# Reading a nanobody interface on a collagen XII-like target

Let's begin with the surface our nanobody covers. It takes in a strand bearing two arginines with a methionine between them, a neighbouring patch of helix, and a loop rich in hydrophobic side chains. It belongs to a collagen alpha-1(XII) chain-like protein from Clupeocephala, and our sequence may be just one domain of that protein.

Here is the target: CKTVVQADIVFLVDESWSVGQTSFSRVKDFISTIISSFQGMAFGTEGVRFGVTVFGDVPRMRIALTDYSSQEEVLRAVRDLPYVGGSRRMGDALQFLVDTVFSPVISRDHTPKIVVMITNGRSDDLVDAAAKAVADNGISLFAV

And here is the starting nanobody: EVQLVESGGGLVQAGGSLRLSCVASGITLEKRVLAWYRQPPGNERDWVATIVLERTEYADSVKGRFTVSRDNAKNTLYLQMNSLEPEDTATYYCWDYHDAIWGQGTLVTVSS

Modelled complex:
Amino acid sequence: CKTVVQADIVFLVDESWSVGQTSFSRVKDFISTIISSFQGMAFGTEGVRFGVTVFGDVPRMRIALTDYSSQEEVLRAVRDLPYVGGSRRMGDALQFLVDTVFSPVISRDHTPKIVVMITNGRSDDLVDAAAKAVADNGISLFAV
Amino acid sequence: EVQLVESGGGLVQAGGSLRLSCVASGITLEKRVLAWYRQPPGNERDWVATIVLERTEYADSVKGRFTVSRDNAKNTLYLQMNSLEPEDTATYYCWDYHDAIWGQGTLVTVSS
Repeated sequence: CKTVVQADIVFLVDESWSVGQTSFSRVKDFISTIISSFQGMAFGTEGVRFGVTVFGDVPRMRIALTDYSSQEEVLRAVRDLPYVGGSRRMGDALQFLVDTVFSPVISRDHTPKIVVMITNGRSDDLVDAAAKAVADNGISLFAV
Repeated sequence: EVQLVESGGGLVQAGGSLRLSCVASGITLEKRVLAWYRQPPGNERDWVATIVLERTEYADSVKGRFTVSRDNAKNTLYLQMNSLEPEDTATYYCWDYHDAIWGQGTLVTVSS
């Protein structure tokens, strides 16, 4: 039997040039470790869902919350994430969480929206309005 | 190489209909989060509609007139546009949020 807890968890990952390939690989290991700790839980429509959005010049939804329904599928997708580089447009990325990642076509009612942001520097764009939008939409944002 | 190619645009009278297609190569569209955007002449791109799996969302300006759909067997995204108005005149683009890929666009002109 698997434990059924509904939560939507998104890793928002800085892929700017300042991160570098070695650090990006360590970020993938960190994400994999977190997802692996959900052993024994139901994944997918009725359980936990994981997503990975990367940001640099533009945000990219590399793994959508709706993509996979098993822990192994998600872990495999994380291992395959490419490192592309770019600027660090954090404001655009935060707004993308509101507009797209947690849009009504993806979101589930009565389900916690949790974002773990992984970044090593200052934003190249303004963040204030987007940060307010994130908070106003009930998204719990944690920075590491 | 991943590509999105839009087609189906053209000149249509107000009140008319068109169906736009977006054919993908290099990726499989089935589970992707996909959208249509449009760029009116001299203006910025505006969001039109989003589809993931069986769920859809539309901009208020097109609700009830436009329908987005996907044919997984043909790897094609569609936009059915009914009751067209001159304000719908724009270049229409399909968009894949996973790879952040735009198509080339297809021009729709709605004459009064």

Numbering is sequential along each chain, with no antibody scheme. The structures are all modelled, so take every effect on binding as a prediction rather than a measurement. A script chooses the substitutions, each time working from the best design so far.

## A100→S

We start in CDR3, where the binder's A100 rests against target R60. Predicted affinity for the A100→S variant goes down sharply. The variant cannot be placed reliably on the target, so we have no new contacts to inspect. Perhaps a hydroxyl is unwelcome here, but the contacts don't explain so large a loss.

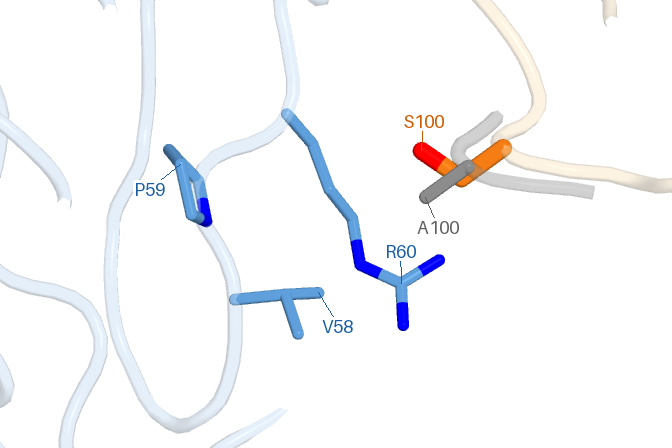
A100→S beside target V58, P59 and R60, with the old side chain gray, the new one orange and target residues blue. In every panel, a dashed line is a polar contact in that particular model; the discussion ignores those that don't recur across predictions.

## R55→V/E57→D

Over in CDR2, binder R55 hydrogen-bonds to the backbone of target P104 and S107 and lies against V105, while binder E57 touches P104. Relative to the best design so far, modelled binding deteriorates badly with R55→V/E57→D. No dependable arrangement emerges. Valine has no side-chain hydrogen-bond donor and aspartate has less reach than glutamate, so either could be responsible.

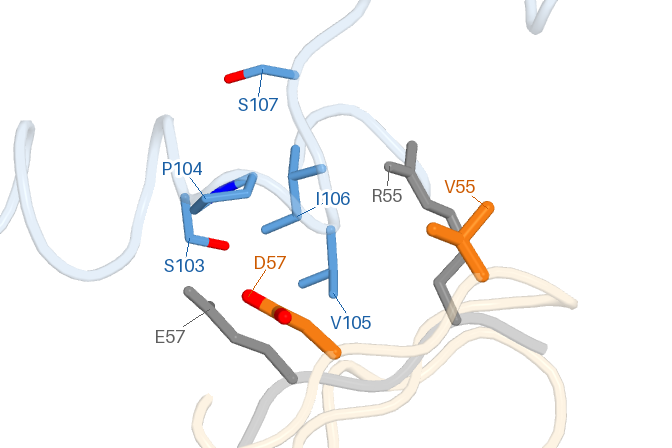
R55→V/E57→D with the target loop from S103 to S107.

## Y97→F/D99→Q

Binder Y97 shares a backbone hydrogen bond with target M61 and nestles against M61, F96 and T100. Binder D99 makes a backbone hydrogen bond to target R60 and a salt bridge with R62. Predicted binding by this variant trails far behind the best design so far, and its position is uncertain. Neutral glutamine cannot form that salt bridge, a plausible cost, though the tyrosine's hydroxyl goes at the same time.

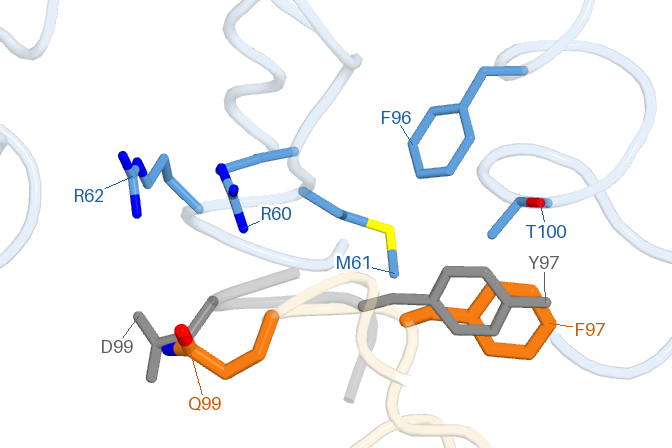
Y97→F/D99→Q with target R60, M61, R62, F96 and T100.

## K31→A/R55→Y

Binder K31, in CDR1, only grazes target D67, whereas binder R55 bonds to the loop backbone. Predicted affinity for the K31→A/R55→Y variant drops steeply, with no trustworthy complex. We might suspect the arginine's removal, since it has more contacts to lose, but the pair doesn't isolate it.

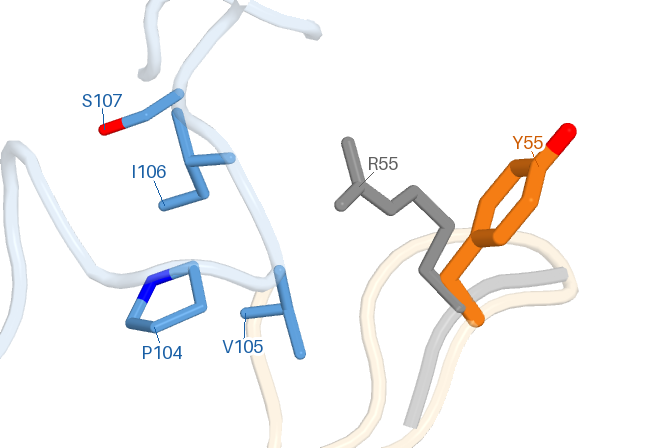
R55→Y, laid onto the earlier design's pose, with target P104, V105, I106 and S107.

## Y97→V

Now binder Y97 changes alone, giving up the ring that lies against target M61, F96 and T100. With valine there, computed binding deteriorates greatly, and the model settles on no convincing placement. Valine is hydrophobic too, so that property by itself seems insufficient here.

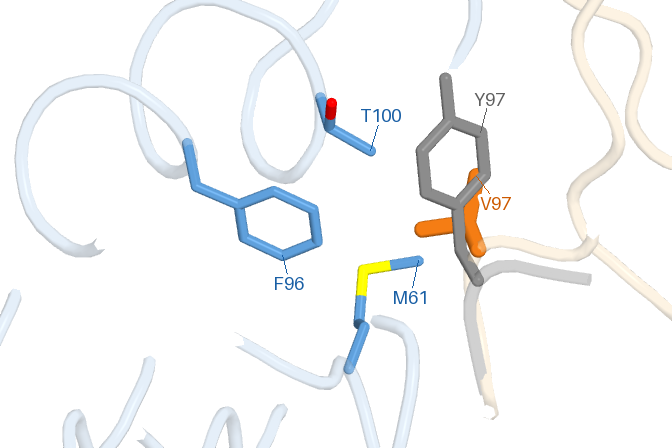
Y97→V with target M61, F96 and T100.

## E57→R

This substitution reverses the charge of binder E57, which leans on target P104. Modelled binding by the E57→R variant falls well short of the best design so far. We get no credible complex, and the proline contact offers no clear reason why charge should matter.

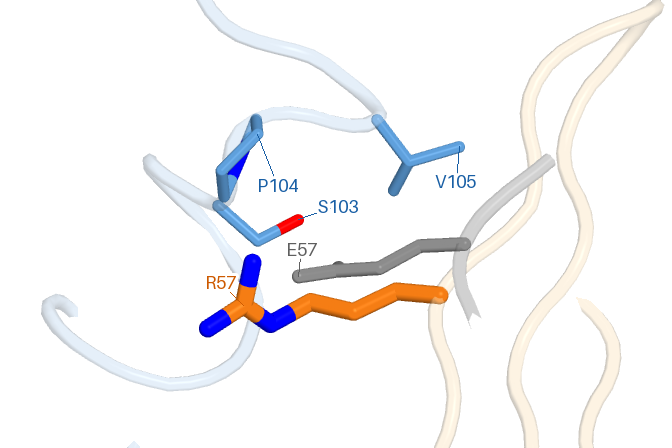
E57→R with target S103, P104 and V105.

## V52→I

Binder V52 sits against target T66 and V105, and isoleucine adds one carbon. Predicted affinity for the V52→I variant goes down a long way. Its placement is unresolved, but we can tentatively infer that there is little spare room here.

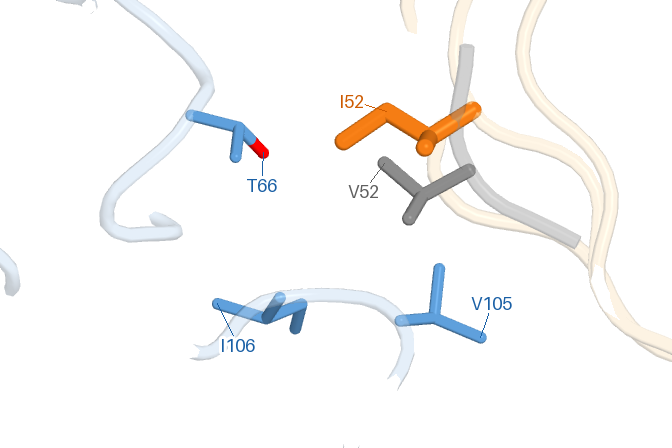
V52→I with target T66, V105 and I106.

## E57→G

Back at binder E57, glycine removes the side chain that meets target P104. Against the best design so far, expected binding deteriorates severely, again without a reliable structure. Since both a longer side chain and none at all fare poorly, glutamate's particular size or charge may matter.

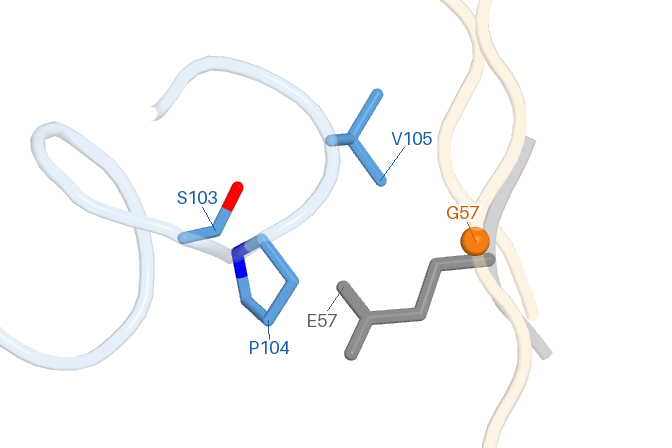
E57→G with target S103, P104 and V105.

## K31→H/H98→Y

Both binder residues meet target D67: K31 brushes it, and H98 presses against it and forms a hydrogen bond. Predicted binding by this variant lags far behind the best design so far. The docking is too uncertain to read. Tyrosine may be too bulky at position 98, but we can't separate the two substitutions.

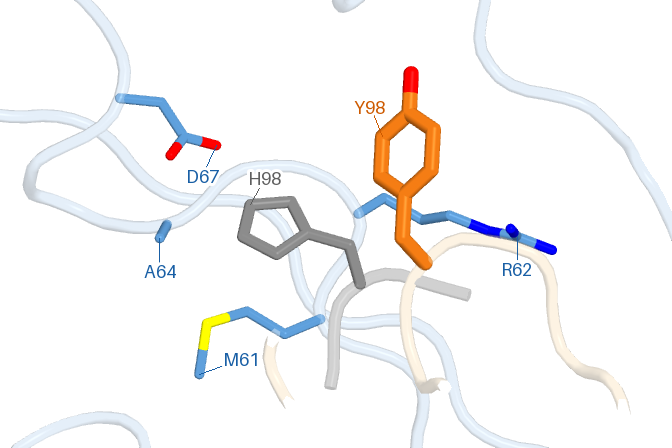
H98→Y with target M61, R62, A64 and D67.

## R55→N/D99→E

Here we alter binder R55, which bonds to the target loop, and binder D99, which pairs with target R62. Predicted affinity for the R55→N/D99→E variant falls heavily, and no clear binding mode appears. Asparagine may not reach the loop, or glutamate, despite keeping the charge, may misalign the salt bridge.

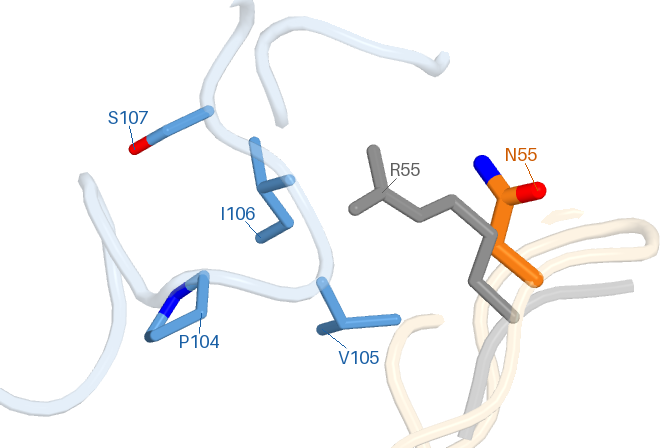
R55→N with target P104, V105, I106 and S107.

## V52→S/Y97→P

This variant replaces binder V52, against target T66 and V105, and binder Y97, against target M61, F96 and T100. Relative to the best design so far, predicted binding improves, and we carry both substitutions forward.

Binder S52 leaves target T66 but still touches V105 and now hydrogen-bonds to its backbone. Binder P97 keeps the tyrosine's packing partners and the backbone bond to target M61. Notice the neighbours, too: binder W95 now meets target F96 and T100, and binder H98 trades target D67 for a backbone hydrogen bond with R62.

Serine plausibly suits a tight spot beside exposed backbone. Proline may hold CDR3 in a useful shape, as valine could not. Neither is tested alone, so the credit belongs to the pair.

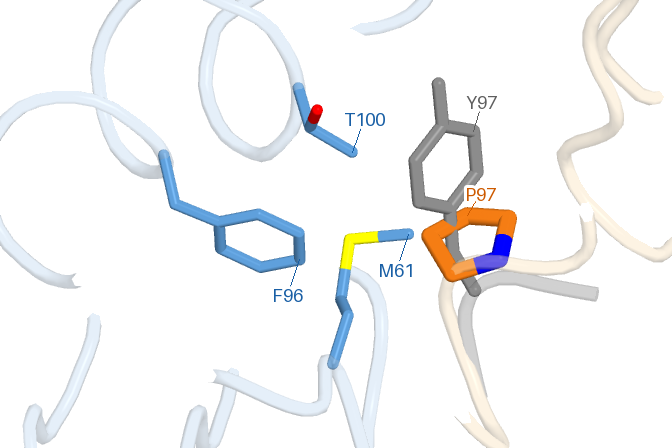
Y97→P with target M61, F96 and T100.

## R55→S

In this new background, binder R55 hydrogen-bonds to the target backbone from P104 through S107 and touches V105. Modelled binding by the R55→S variant trails that of the best design so far. Serine keeps the V105 contact but loses the hydrogen bonds. This single substitution suggests that arginine's reach and hydrogen-bond donors are valuable.

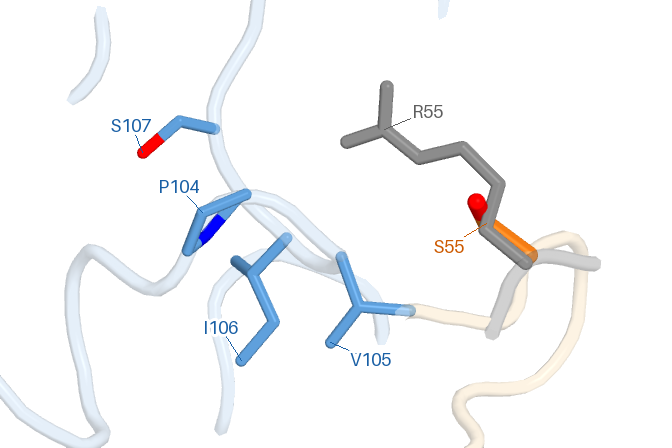
R55→S with target P104, V105, I106 and S107.

## S52→I/R55→K

Binder S52 and R55 both touch target V105 and bond to the loop's backbone. Predicted affinity for the S52→I/R55→K variant plunges, leaving no dependable complex. Isoleucine lacks the hydroxyl and has already fared poorly here, so we can't tell whether lysine could stand in for arginine.

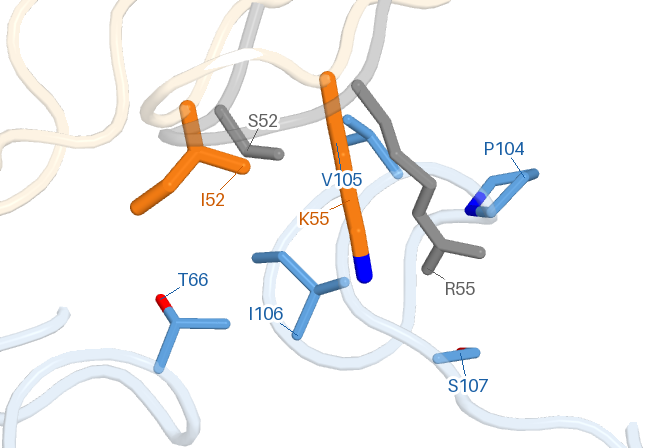
S52→I/R55→K with target T66, P104, V105, I106 and S107.

## T50→A

Binder T50, in CDR2, also lies against target V105. With T50→A, computed binding improves on the best design so far, and we keep the substitution. Alanine retains the V105 contact, and binder E54 gains a hydrogen bond to target T45. The smaller, nonpolar side chain may let CDR2 settle more comfortably against the target.

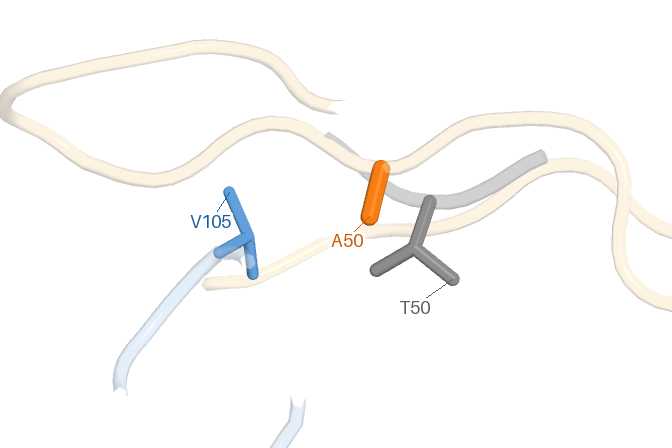
T50→A with target V105.

## E57→D/H98→L

Binder E57 now touches target P104 and V105, while binder H98 lies along target R62, with hydrogen bonds involving the backbone. Predicted binding by this variant falls far below that of the best design so far, and its orientation is unclear. Shortening the acid or losing histidine's polar ring could each contribute.

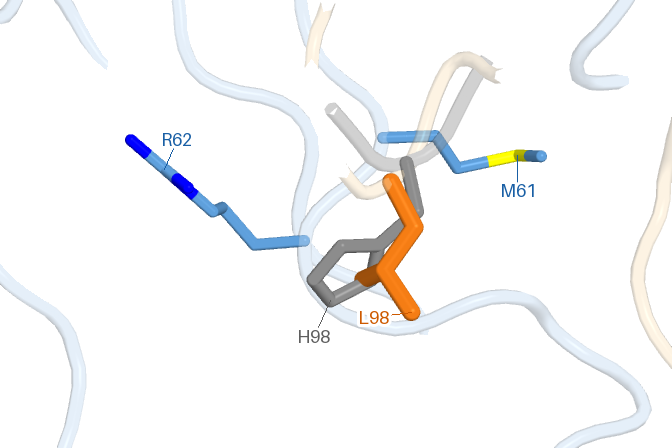
H98→L with target M61 and R62.

## What this target asks of a binder

The best design overall carries T50→A/V52→S/Y97→P. It is predicted to bind far better than the starting nanobody, although its modelled interface is only moderately certain.

Its sequence is: EVQLVESGGGLVQAGGSLRLSCVASGITLEKRVLAWYRQPPGNERDWVAAISLERTEYADSVKGRFTVSRDNAKNTLYLQMNSLEPEDTATYYCWDPHDAIWGQGTLVTVSS

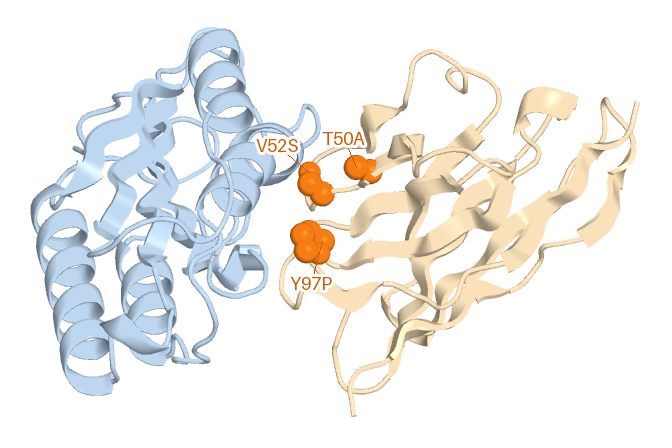
The final complex, with the target pale blue, the binder pale orange and side chains that differ from the start as orange spheres.

So what do the predictions favor? At the target's P104–S107 loop, they favor small binder residues around V105: alanine at 50 and serine at 52, whose hydroxyl can reach the backbone. Binder R55 supplies a long hydrogen-bond donor, E57 covers target P104 and V105, and E54 bonds to target T45.

Along the target strand, they favor binder P97, introduced together with S52, against target M61, F96 and T100. Binder W95 and V33 add hydrophobic contact, W95 with the helix and V33 with target M61 and I106. Binder H98 and D99 provide hydrogen bonds to the strand and a salt bridge to target R62, though neither is varied alone.

Finally, the predictions argue against isoleucine at binder position 52, serine at 55 or 100, arginine or glycine at 57, and valine at 97. Even a conservative-looking substitution can carry a large predicted cost on this surface.